# A minibinder interface on ribonuclease P protein component 1

The target is ribonuclease P protein component 1 from Stygiolobus, part of the enzyme that trims precursor tRNA. Its binding site consists mostly of β-strands, bordered by loop and helix residues.

Target sequence: MVDLIGAKVTILSYPDSSLLSKTGVIIDETYKTLVVGFDKRKVRLLKENGIYAINFKGRFFVVSGIKLVGKPEKRWM

Starting 80-residue minibinder: MNSREIRALATVLKAATELGGESTEEGYFDVLKHYFEHMGIPMSDDDIRTIARDFAKNGPNLSIEQLIKRYKKLVKLLEQ

Folding the sequences together gives this model.
């Protein structure tokens, strides 16, 4: 199972500017979306709309959300 | 670079430090190389290293707003 649930994510680019520079935790992932928790609220992001800094299992990387679209087991690594 | 891009630059450097554990010029260079690539911002390796070096030396203790102000100036000079 290779999903991003549990990763910390910082939003570097997204159309809704109120989300920029915020860091949260990925609590769910679908084919096209990430659900990110910020304290007591959840936000559903369309993966392809943003660019993200992700810390997952000790790895820190920057990625375009377009590259995150799809099933976790077929994700680019 | 526009204001949103400068804020994102400052943000990724803070995240690399606080989440990624980076502390060296080389670590920041690698993070910034990927940042500029994914944002679609043309920036030479020499300019990326200048930013990484400056952040490693002066940046980790600055606030996000101080970093925005600092790197707005530095990037403008590098773009000349």

Helix 1 of the binder lies across target Leu12, Ser21 and Phe60, while helix 2 reaches Ile51, Phe60, Val62 and Val63. All structures and binding changes here come from a model's predictions, not from measurements. Each mutant is compared with its parent, the best design up to that point.

## Helix 2 near target Val63 and Ile51

H38E replaces a binder histidine that rests against target Val62 and Val63 and hydrogen-bonds to the Val62 backbone. The substitution is expected to enhance affinity greatly, and this mutant becomes the parent. Glu38 still touches both valines, hydrogen-bonds to the backbone of target Ser64 and forms a salt bridge with Lys67. Binder Tyr35 also settles against target Leu12. The carboxylate probably suits a spot offering both a backbone donor and a positive charge.

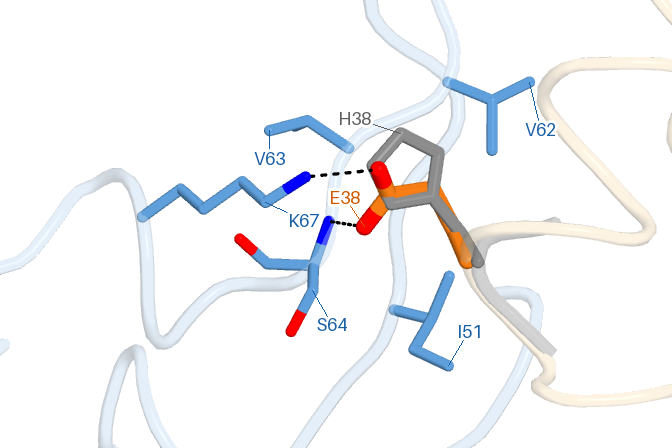
H38E beside target Val62, Ser64 and Lys67, with the old side chain gray, the new one orange and target residues blue. These views use one predicted model apiece and draw its polar contacts as dashes; the discussion ignores those that don't recur across predictions.

M39W puts tryptophan where binder Met39 touches target Ser13 and Ile51. The mutant underperforms in silico. Trp39 keeps both partners, but elsewhere binder His34 engages target Val62, while binder Leu19 and Tyr35 lose packing against Asn55 and Leu12, respectively. The rigid ring may shift the binder without finding new partners itself.

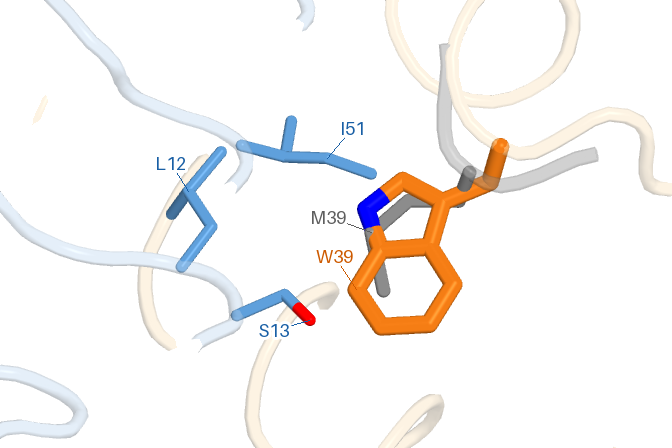
M39W with target Leu12, Ser13 and Ile51.

## Helix 1 around target Phe60

Binder Leu19 lies against target Lys8 and Asn55, and its backbone hydrogen-bonds to the latter. With L19K, affinity is expected to fall sharply. No reliable bound arrangement emerges, though repulsion from target Lys8 and lost hydrophobic packing are plausible causes.

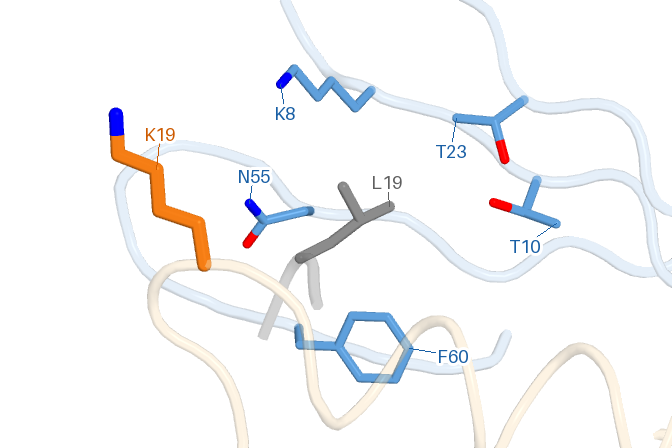
L19K laid onto the parent's pose, near target Lys8, Asn55 and Phe60.

A16V enlarges a binder alanine that touches target Phe60. It is expected to reduce affinity. Val16 makes no lasting target contact, and binder Ala15 trades Phe60 for Thr10 as other helix 1 contacts rearrange. A branched side chain may nudge the helix out of its close fit.

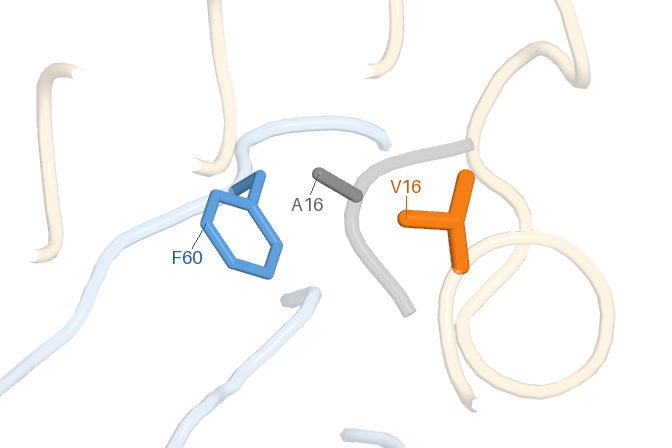
A16V beside target Phe60.

Next door, binder Ala15 also meets target Phe60, and A15Y gives it an aromatic ring. This mutant underperforms by a wide margin in silico and cannot be placed on the target with confidence. Tyrosine is probably too large for the gap between helix and sheet.

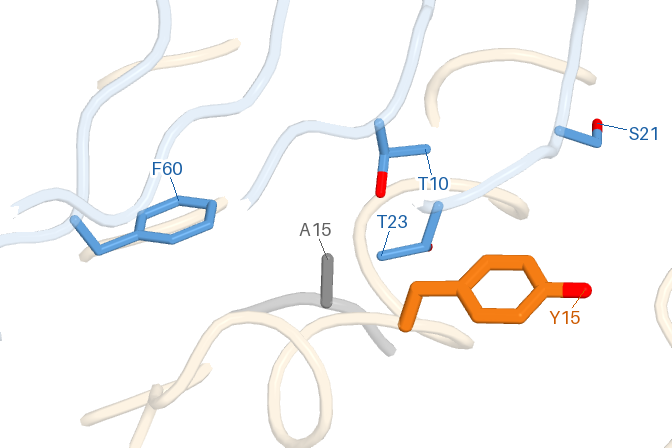
A15Y with target Thr10, Ser21, Thr23 and Phe60.

A15S adds just a hydroxyl to the same Phe60-facing alanine. Predicted affinity is essentially unchanged, and the parent stays. Ser15 keeps that contact and hydrogen-bonds to target Thr10, which may only repay the cost of stripping water from the hydroxyl.

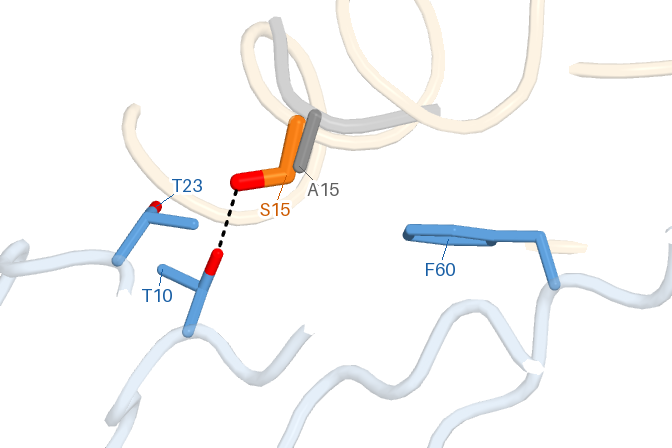
A15S with target Thr10, Thr23 and Phe60.

## Across the two contact helices

One mutant combines R4E and E38I. Binder Arg4 leans on target Leu20, while Glu38 bonds to target Ser64 and Lys67. Together the substitutions are expected to reduce affinity severely, and the modelled complex becomes uncertain. Isoleucine cannot form the salt bridge, but the charge reversal at position 4 may also contribute.

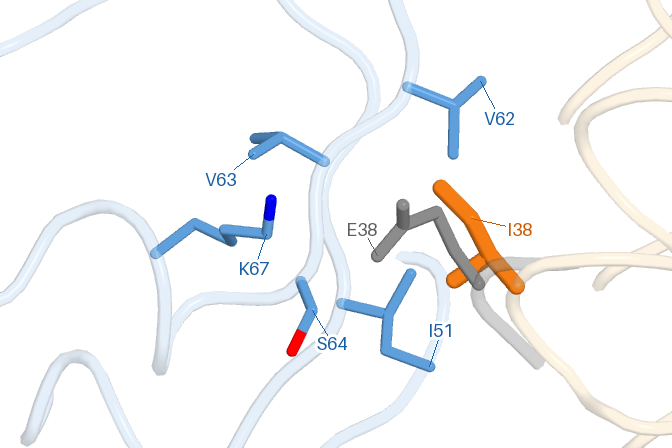
E38I near target Val62, Ser64 and Lys67.

T11L and V12R alter two binder residues that cover target Leu12, with Thr11 also hydrogen-bonding to Ser21. In silico, the pair underperforms heavily, leaving no dependable pose. Losing the hydroxyl and forcing a charge against a hydrophobic patch are both possible reasons, which this mutant cannot separate.

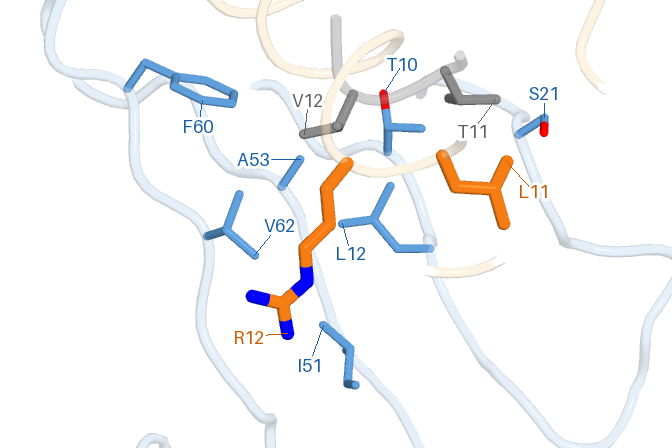
T11L and V12R among target Leu12, Ser21, Ile51 and Phe60.

A15Q places a long, flexible amide where binder Ala15 contacts target Phe60. A large drop in affinity is expected, and the binder's placement is unreliable. Since serine is tolerated while glutamine and tyrosine are not, size seems to matter more here than polarity.

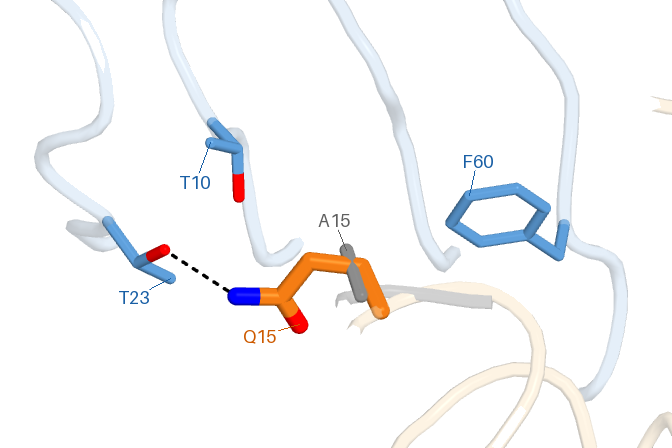
A15Q with target Thr10, Thr23 and Phe60.

Binder Ala16 and Val31 meet target Phe60 from different helices. The mutant carrying A16V and V31N underperforms in silico. Both new residues touch the ring, but binder Ala15 leaves it and Ala8 leaves target Leu12, despite gains elsewhere. A16V is already unfavorable alone, so the effect of Asn31 remains unclear.

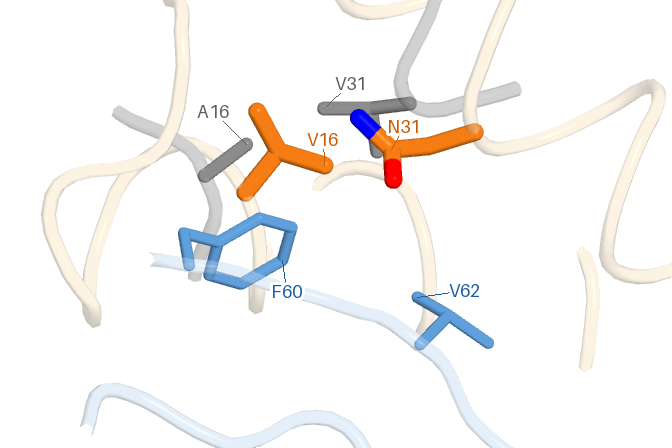
A16V and V31N beside target Phe60 and Val62.

## The margins near target Ser21 and Val62

I64L changes a residue in binder helix 4 that has no consistent target contact. The mutant outperforms its parent in silico and replaces it. Leu64 only grazes target Ser21, while binder Arg7 gains a hydrogen bond to that serine and Leu19 loses packing against target Asn55. The benefit may be indirect, perhaps reflecting leucine's greater preference for helices.

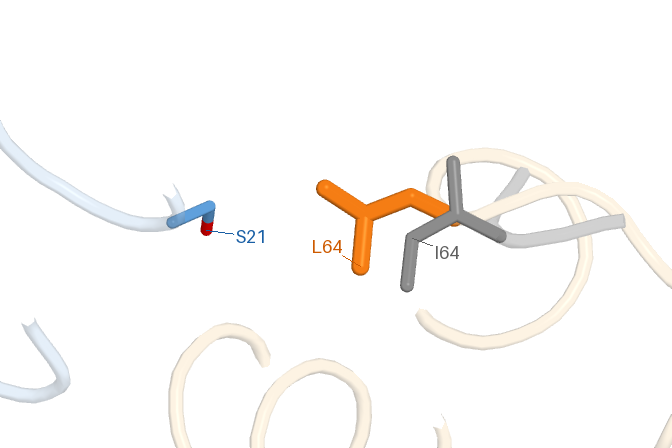
I64L near target Ser21.

H34Q replaces a helix 2 histidine that does not steadily engage the target in this parent. It is expected to enhance affinity and is carried forward. Gln34 lies against target Val62 and hydrogen-bonds to its backbone. A flexible amide probably reaches this strand more readily than histidine, which does so in only some mutants.

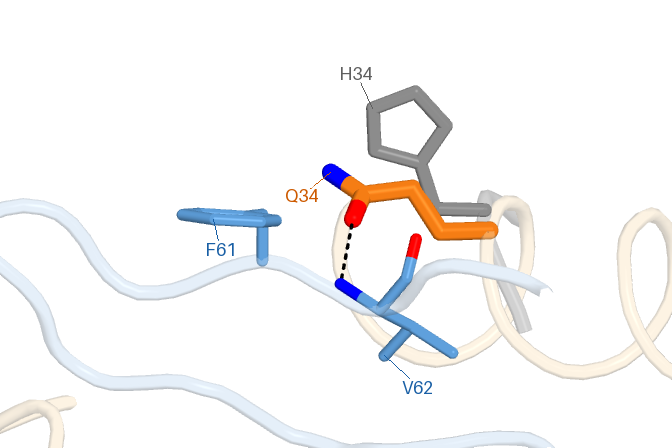
H34Q beside target Phe61 and Val62.

## The hydrophobic face and its polar border

Y35F and F55Y come together. Binder Tyr35 merely brushes target Leu12 and Val62, and Phe55, in helix 3, has no regular target partner. The double mutant outperforms in silico and becomes the parent. Phe35 now sits against target Leu12 and binder Arg7 reaches Leu20, while Tyr55 stays out of the interface. Removing a hydroxyl at position 35 may suit the nonpolar surface, but neither substitution is tested alone.

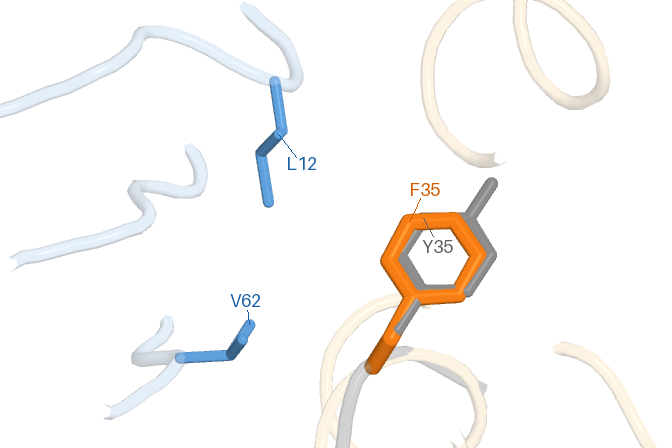
Y35F with target Leu12 and Val62.

E38Y exchanges the binder glutamate that bonds to target Lys67 and the Ser64 backbone. The expected result is reduced affinity. Tyr38 touches Val62, Val63, Ser64 and Lys67 but makes neither polar interaction, suggesting that broader packing cannot replace the carboxylate.

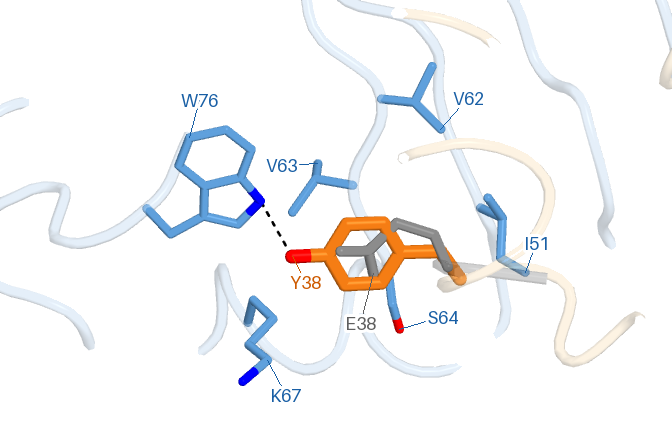
E38Y among target Val62, Val63, Ser64 and Lys67.

A15S and A16I change both binder alanines over target Phe60, of which Ala15 now also touches Thr10. This combination underperforms in silico. The new residues keep those partners and binder Glu38 adds hydrogen bonding to target Ser64, but binder Arg7 loses Leu20 and Leu19 loses Thr23. Given the earlier neutral A15S and unfavorable A16V, branched bulk at position 16 is the likelier cause.

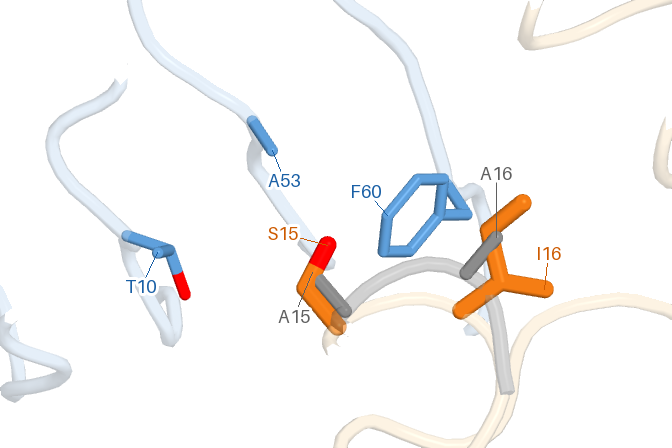
A15S and A16I with target Thr10, Ala53 and Phe60.

Q34E puts a charge on the binder residue that contacts target Val62 and its backbone. The mutant roughly matches the parent in silico and is not kept. Glu34 retains the hydrogen bond but not the packing, and binder Arg7 loses target Leu20. The hydrogen bond may therefore be what matters most at position 34.

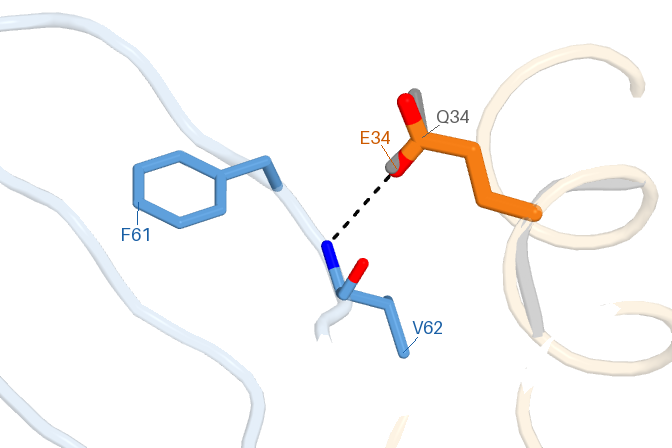
Q34E beside target Phe61 and Val62.

## The interface as a whole

The best design carries H34Q, Y35F, H38E, F55Y and I64L. It far outperforms the starting binder in silico, and its interface is confidently predicted.

Final sequence: MNSREIRALATVLKAATELGGESTEEGYFDVLKQFFEEMGIPMSDDDIRTIARDYAKNGPNLSLEQLIKRYKKLVKLLEQ

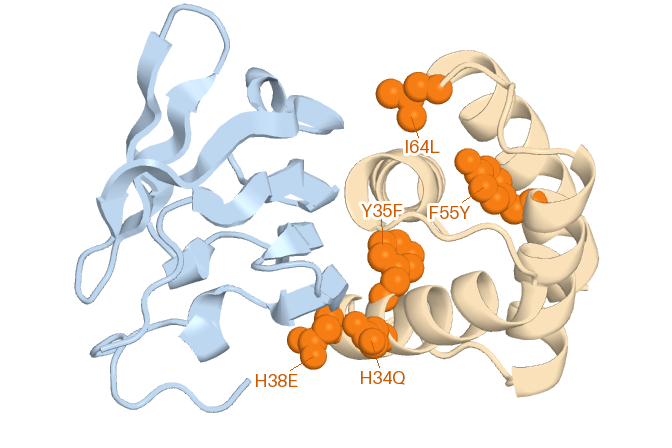
The final complex, with the target pale blue, the binder pale orange and side chains that differ from the start as orange spheres.

The predictions favor a close hydrophobic fit over target Leu12 and Phe60. Binder Ala8, Thr11, Val12 and Phe35 cover the leucine, while Ala15, Ala16, Leu19 and Val31 surround the phenylalanine. Position 15 does best small, as alanine or serine, and position 16 as alanine.

Around this center, they favor matched polar groups: glutamate at binder position 38 for target Lys67 and the Ser64 backbone, and glutamine or glutamate at 34 for the Val62 backbone. Binder Arg7 and Thr11 hydrogen-bond to target Ser21, with leucine preferred to isoleucine at nearby binder position 64.

The same predictions argue against large residues at binder position 15, β-branching at 16, lysine at 19, tryptophan at 39 and removing the carboxylate at 38.